# Building a minibinder along a tryptophan-bearing strand

A tryptophan juts from a β-strand near the C-terminus of the target, a DUF7811 domain-containing protein from Chlamydomonadales, and a 63-residue minibinder was modelled against that strand. Every structure and outcome here was computed, and none rests on a binding measurement.

Target sequence: MHRKQLVRPMPTWEEQSLCIGATFSVAATNGMDDTRRVSIEGFCQSVDYLFASVQDALESDLGGEVLMHERQIKSGLHEVLKLTVAVPFLFGVPPQLEVLNEAIRTGGGIVDRVRHVWLIQAGSGL

Starting binder: MIEVEVTKEQSKKIAKVLPKERDDSEIIKKINEILGTDFKPPKPGSSDPGHYLVIQSETYYNQ

This is the structural model for those sequences.
């Protein structure tokens, strides 16, 4: 119970952006099967530092690549980094997703949430 | 498109079984077993292949 009693509601996305300065979103697939993806979202103080850390890990450790890179400046002069990356063994054994997460943290990223998505084709029982 | 939110536990089960299946019918069967649902497999020769399940799980890091 102790940890749950100490946990308070996270500030809203907007509130955290004003305090920390920048946000990021990293969308990843294994580059071959686009029916499964992960989205990693959070906060950082330097978009450039975070991007450099992720790019370095892709080149040196993960064998992946940046597919799309976008930077935006939103209200309050905070930056938003959006990356789409391919990581060949993202969901392998051992899963390279953990190496990607560590690269984000090494780049000063604070991960707020991770979303896993599967696209499954079903019949017309609708 | 049908959006389906799953628990973290269900997400882990999905991650273990789906990479091993290549047959759409077996994929739907396993999804139904994990989720307790009754989704229908794709029909052979169906002219309506655009019915996708968007199965998703979120984990918030508040620690």
């Amino acid at each position: 119970m102790h940890r749950k009693q100490l946990v308070r509601p996270m500030p809203t996305w907007e509130e955290q952006s004003l305090c920390i300065g920048a946000t990021f979103s990293v969308a990843a697939t294994n580059g071959m099967d686009d029916t499964r993806r992960v989205s990693i979202e959070g906060f950082c103080q330097s978009v450039d530092y975070l991007f450099a850390s992720v790019q370095d890990a892709l080149e040196s450790d993960l064998g992946g690549e940046v597919l799309m890179h976008e930077r935006q400046i939103k209200s309050g002069l905070h930056e938003v980094l959006k990356l789409t990356v391919a990581v060949p063994f993202l969901f392998g054994v051992p899963p390279q997703l953990e190496v990607l997460n560590e690269a984000i943290r090494t780049g000063g990223g604070i991960v707020d949430r991770v979303r896993h998505v599967w696209l499954i084709q079903a019949g017309s029982g609708l | 498109m049908i959006e389906v939110e799953v628990t973290k536990e269900q997400s882990k089960k999905i991650a273990k079984v789906l990479p091993k299946e290549r047959d759409d019918s077996e994929i739907i069967k396993k999804i139904n077993e994990i989720l307790g649902t009754d989704f229908k497999p794709p029909k052979p020769g169906s002219s309506d292949p655009g019915h996708y399940l968007v199965i998703q799980s979120e984990t918030y890091y508040n620690q």

The binder's second strand ran antiparallel to the target's, making backbone hydrogen bonds with Val114, His116, Trp118, Ile120 and Ala122. Its first helix covered Trp118, and its second met Ile120 and Ala122. Below, residues numbered above 100 are the target's, and the rest are the binder's unless stated. Each variant was made from, and compared with, the working design, the best one up to that point.

## The loop and the paired strand

Pro41Ala replaced a loop proline that only grazed Gly123. Computed binding held steady, and the edit was set aside. Alanine was just as distant, suggesting that the ring contributed little, and the loss of Gln56's hydrogen bond to Arg115 carried no evident cost.

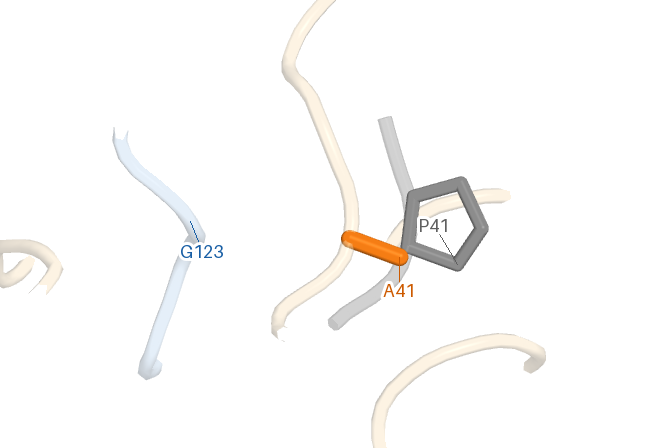
Pro41Ala near Gly123, with the old side chain in gray, the new one in orange and target residues in blue. Here and below, any dashes link polar atoms that lie close in one sampled model; the text counts only contacts that most of the models share.

Glu58Asp shortened a strand residue that formed a salt bridge with Arg113 and lay against Arg115. Computed binding went up, making this the working design. Aspartate touched both arginines, and its salt bridge was now with Arg115. The shorter, less flexible side chain probably held its charge in a better place.

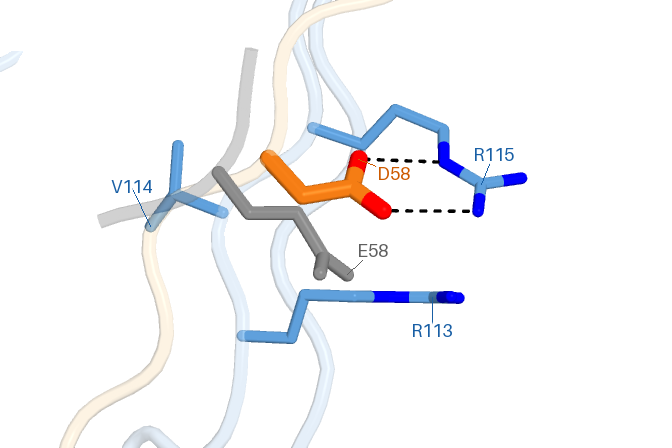
Glu58Asp beside Arg113, Val114 and Arg115.

Leu53Val trimmed a strand residue that touched Ala122 and shared a backbone hydrogen bond with Ile120. Computed binding went down sharply, so leucine stayed. Valine preserved the bond but fell short of Ala122, which may have left a gap in the nonpolar packing.

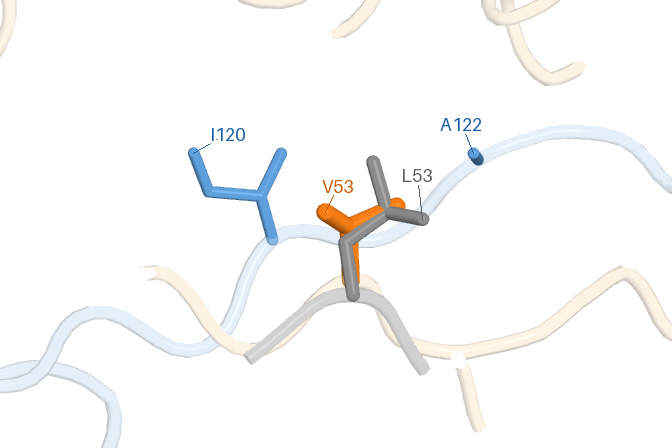
Leu53Val with Ile120 and Ala122.

## The second helix and the target's tail

Ile28His altered a second-helix residue that also rested on Ala122. The variant was dropped because computed binding went far down. Histidine instead touched Ile120 and hydrogen-bonded to the Gln121 backbone, while Leu53 also met Ile120. These new contacts apparently could not make up for placing a polar ring where an aliphatic group had covered Ala122.

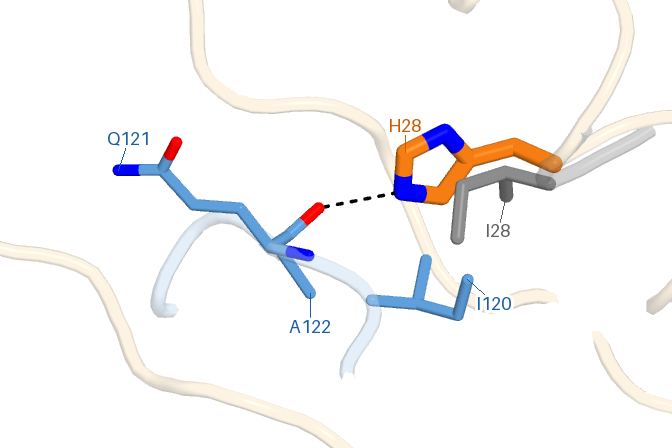
Ile28His near Ile120, Gln121 and Ala122, with the old binder laid onto the new pose.

Lys40Pro changed a loop residue that bonded to Gly123 through its backbone and lay along Gly125 and Leu126. Computed binding was essentially unmoved, and lysine remained. Proline kept the bond and contacted Gly123, Ser124 and Gly125, so lysine's charge seemed dispensable.

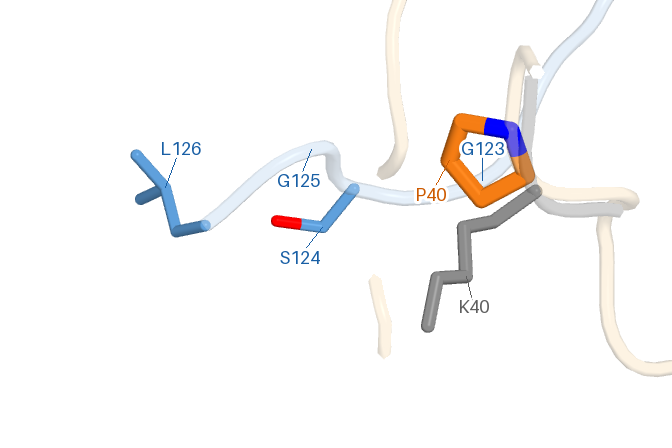
Lys40Pro alongside Gly123, Ser124, Gly125 and Leu126.

Asp38Met swapped a loop residue that just brushed Leu126. There was no real change in computed binding, and the edit was not kept. Methionine came no closer, probably leaving its hydrophobic side chain little to bury. Elsewhere, Asp48 lost a hydrogen bond to the Ser124 backbone.

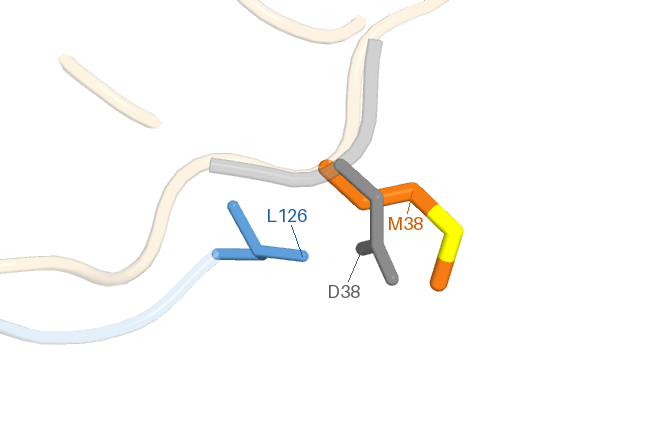
Asp38Met near Leu126.

## The ends of the strand pairing

Tyr61Asn removed a ring that lay against Val111, Asp112 and Val114, at a residue whose backbone bonded to Asp112. Computed binding went down, and tyrosine was retained. Asparagine only skimmed the valines, the bond disappeared, and Tyr60 left Arg113. This end probably loosened, despite a new Glu5–Arg115 salt bridge and a Gln56–Val117 contact.

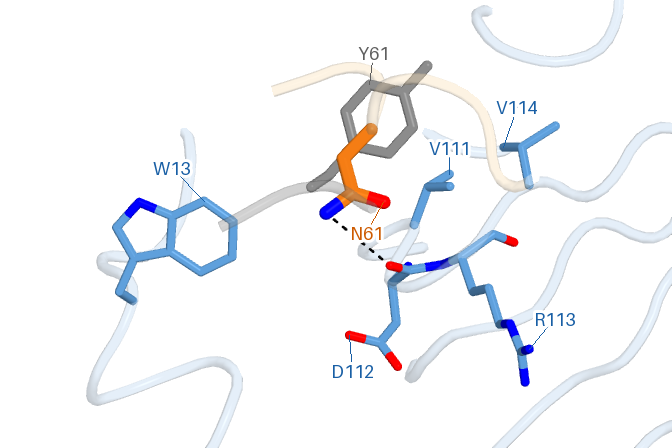
Tyr61Asn with the target's Trp13, Val111, Asp112, Arg113 and Val114.

Asp38His+Gln56His+Tyr60Phe combined edits at the loop's edge and along the strand. Asp38 had brushed Leu126, Gln56 had touched and hydrogen-bonded to Arg115, and Tyr60 had leaned on Arg113. Computed binding stayed level, so none was adopted. Each replacement kept its neighbour, although the Arg115 hydrogen bond and Leu18's contact with Trp118 vanished. The edits may have been individually mild or may have offset one another.

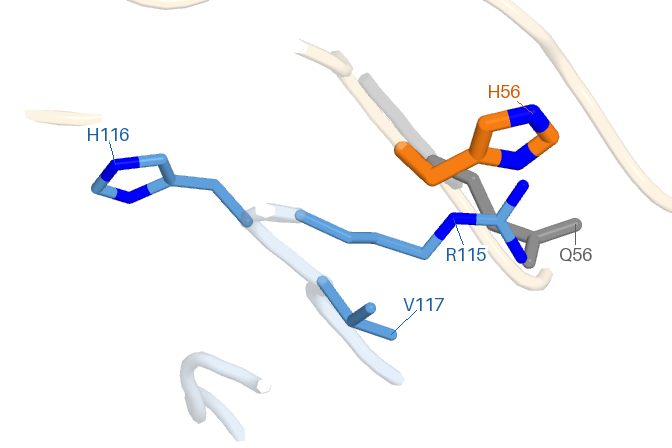
Gln56His beside Arg115, His116 and Val117.

Tyr61Ile put a branched side chain in place of the ring covering Val111, Asp112 and Val114. Down went computed binding, steeply, and the working design stood. Isoleucine made only a glancing contact with Asp112, without the backbone bond, and Asp58 left Arg113, though Gln56 reached Val117. Hydrophobicity alone evidently did not suffice, but the contacts do not explain why isoleucine fared worse than asparagine.

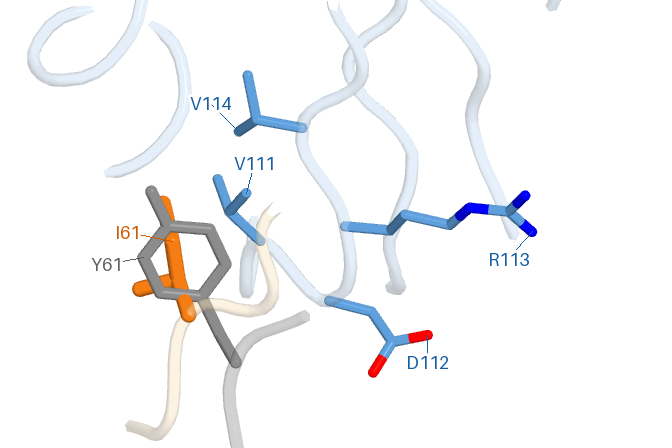
Tyr61Ile with Val111, Asp112, Arg113 and Val114.

His51Asp+Gln56Arg+Tyr61Pro spanned the pairing. His51 had touched Ser124 and bonded to the Ala122 backbone, Gln56 had bonded to Arg115, and Tyr61 had held the Val111 end. Computed binding went up, and all three edits entered the working design.

Asp51 kept the Ala122 bond and added a backbone hydrogen bond with Gln121. Arg56 lay against Arg115 despite their like charges, and Pro61 touched Val111 but lacked the Asp112 bond. Ile2 and Phe39 reached Leu126 and Lys40 settled against Gly123, while Leu53 left Ala122 and Asp48 lost its bond to the Ser124 backbone. No single edit can be credited, but in this combination the tyrosine's contacts were not essential.

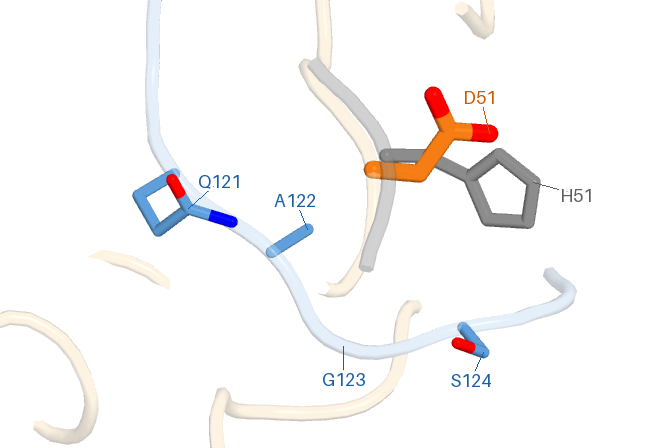
His51Asp near Gln121, Ala122, Gly123 and Ser124.

## The middle of the strand and the adjoining loop

Leu53Val was tried again, with leucine now contributing only its backbone bond to Ile120. This time computed binding hardly shifted, and leucine was kept. Valine maintained the bond and touched Leu126, while Ile31 slipped off Ile120. Shortening the side chain plausibly cost less because it no longer had an Ala122 contact to lose. The same edit can behave differently once its surroundings change.

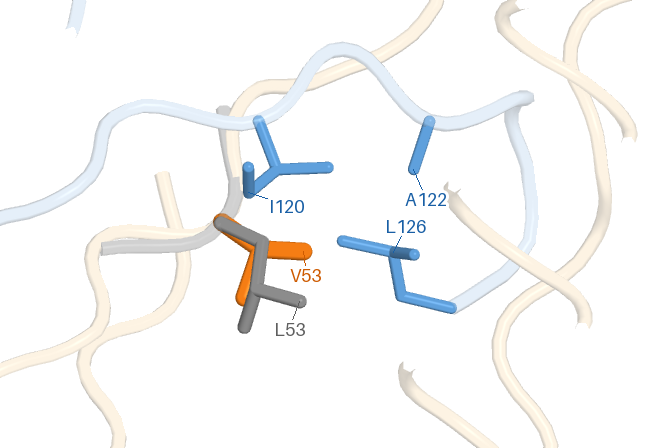
Leu53Val with Ile120, Ala122 and Leu126.

Ser46Tyr enlarged a loop residue with no lasting contact to the target. It left computed binding much the same and was not carried forward. Tyrosine found no partner either, presumably being too far away, although Ser11 lost touch with Trp118.

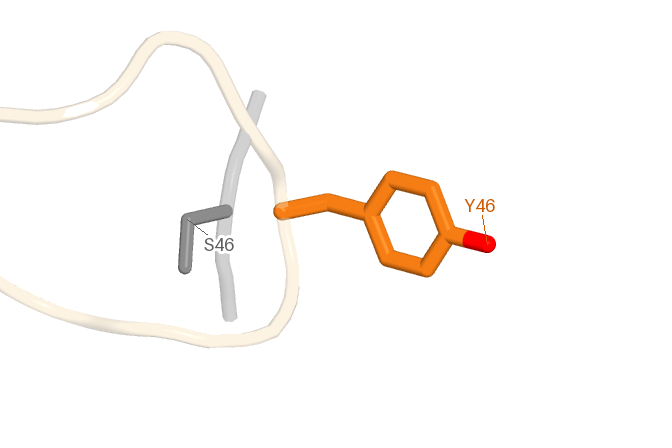
Ser46Tyr, with no target residue close enough to be drawn.

Lys40Gln+Pro41Asn+Val54Leu altered both loop and strand. Lys40 had touched and bonded to Gly123, Pro41 had grazed Ala122 and Gly123, and Val54 had rested on Leu119. Computed binding went down, and the set was discarded. Gln40 kept only the backbone bond, Asn41 skimmed Gly123, and Leu54 reached Val117 as well as Leu119. Pro42 and Asp51 lost their contacts with Gln121, and Ile55 left Ile120. That wider loosening may explain the decline, though it cannot be pinned on one edit.

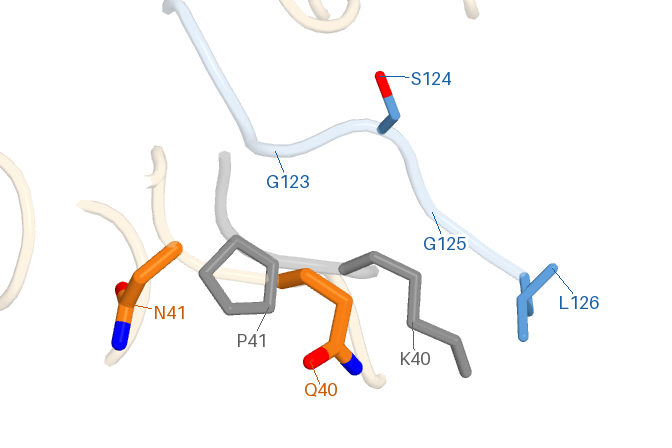
Lys40Gln+Pro41Asn beside Gly123, Ser124, Gly125 and Leu126.

## The face bearing His116, Trp118 and Ile120

Ser57Tyr enlarged a strand residue whose only link was a backbone bond with His116. Computed binding went up, and tyrosine joined the working design. The bond persisted, and the new ring lay against His116. Tyrosine suits β-strands, and here it probably also buried surface that serine could not reach.

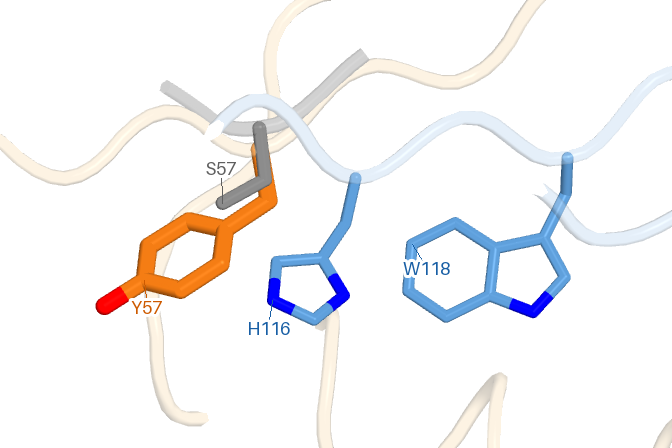
Ser57Tyr next to His116 and Trp118.

Ser11Ala removed the hydroxyl from a first-helix residue touching Trp118. With computed binding about the same, serine stayed. Alanine also touched the tryptophan, and Pro61 gained a contact with Val114. Either small side chain seemed to fit.

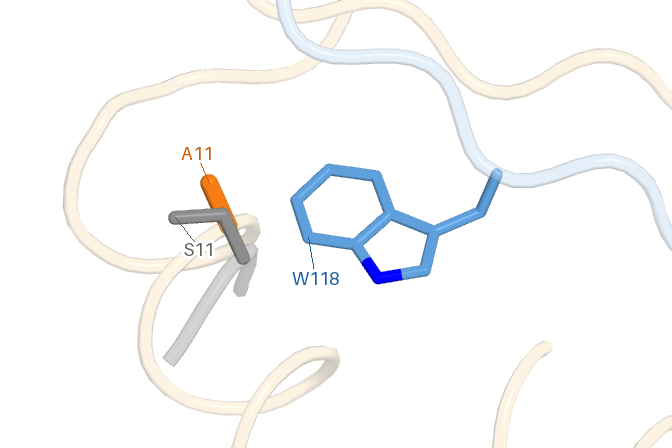
Ser11Ala against Trp118.

Leu53Trp placed a large ring at the strand position bonded to Ile120. Computed binding went down heavily, and the variant was rejected. The complex could not be modelled with confidence, so no new contacts can be described. Crowding is a plausible cause, since both residues previously modelled here were much smaller.

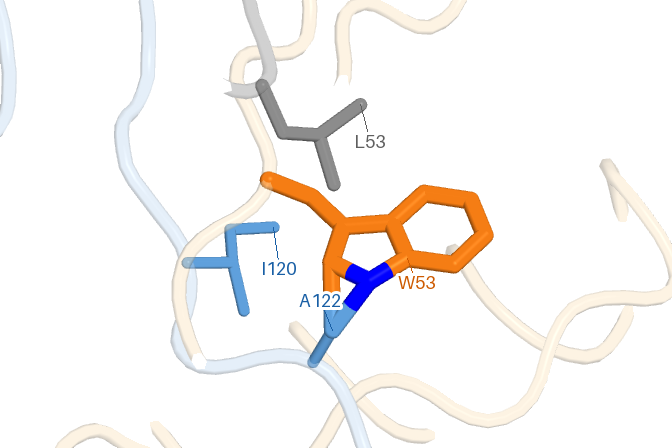
Leu53Trp near Ile120 and Ala122.

## What the target asks of a binder

The best design carried His51Asp+Gln56Arg+Ser57Tyr+Glu58Asp+Tyr61Pro. Its computed binding was far above that of the starting binder, and its interface was predicted with confidence.

Final binder: MIEVEVTKEQSKKIAKVLPKERDDSEIIKKINEILGTDFKPPKPGSSDPGDYLVIRYDTYPNQ

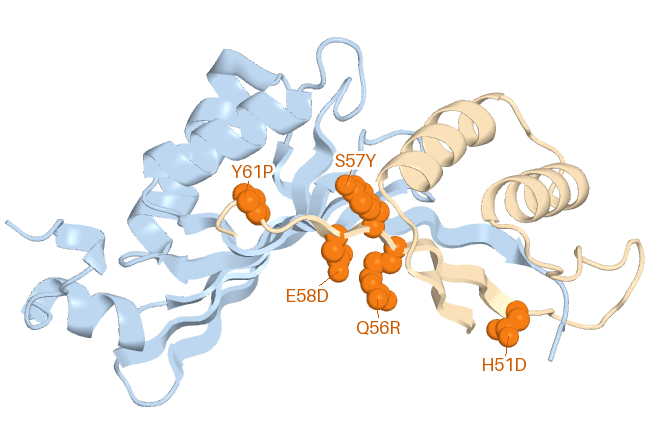
The whole final complex, with the target in pale blue, the binder in pale orange and side chains that differ from the start as orange spheres.

The predictions favor a binder strand whose positions 51, 53, 55, 57 and 59 pair with the target's backbone from Ala122 to Val114. Aliphatic side chains at 14, 18, 27, 28, 31 and 55 covered Trp118, Ile120 and Ala122, though only position 28 was tested, and serine or alanine served at 11. The predictions also favor tyrosine at 57 against His116, aspartate at 58 between Arg113 and Arg115, and leucine at 53, where valine was tolerated in just one setting. Asp51, Arg56 and Pro61 are supported only as a group.

They argue against histidine at 28, tryptophan at 53, lone replacement of Tyr61 with asparagine or isoleucine, and the combination Lys40Gln+Pro41Asn+Val54Leu. Single edits at loop positions 38, 40, 41 and 46 made little difference to predicted binding.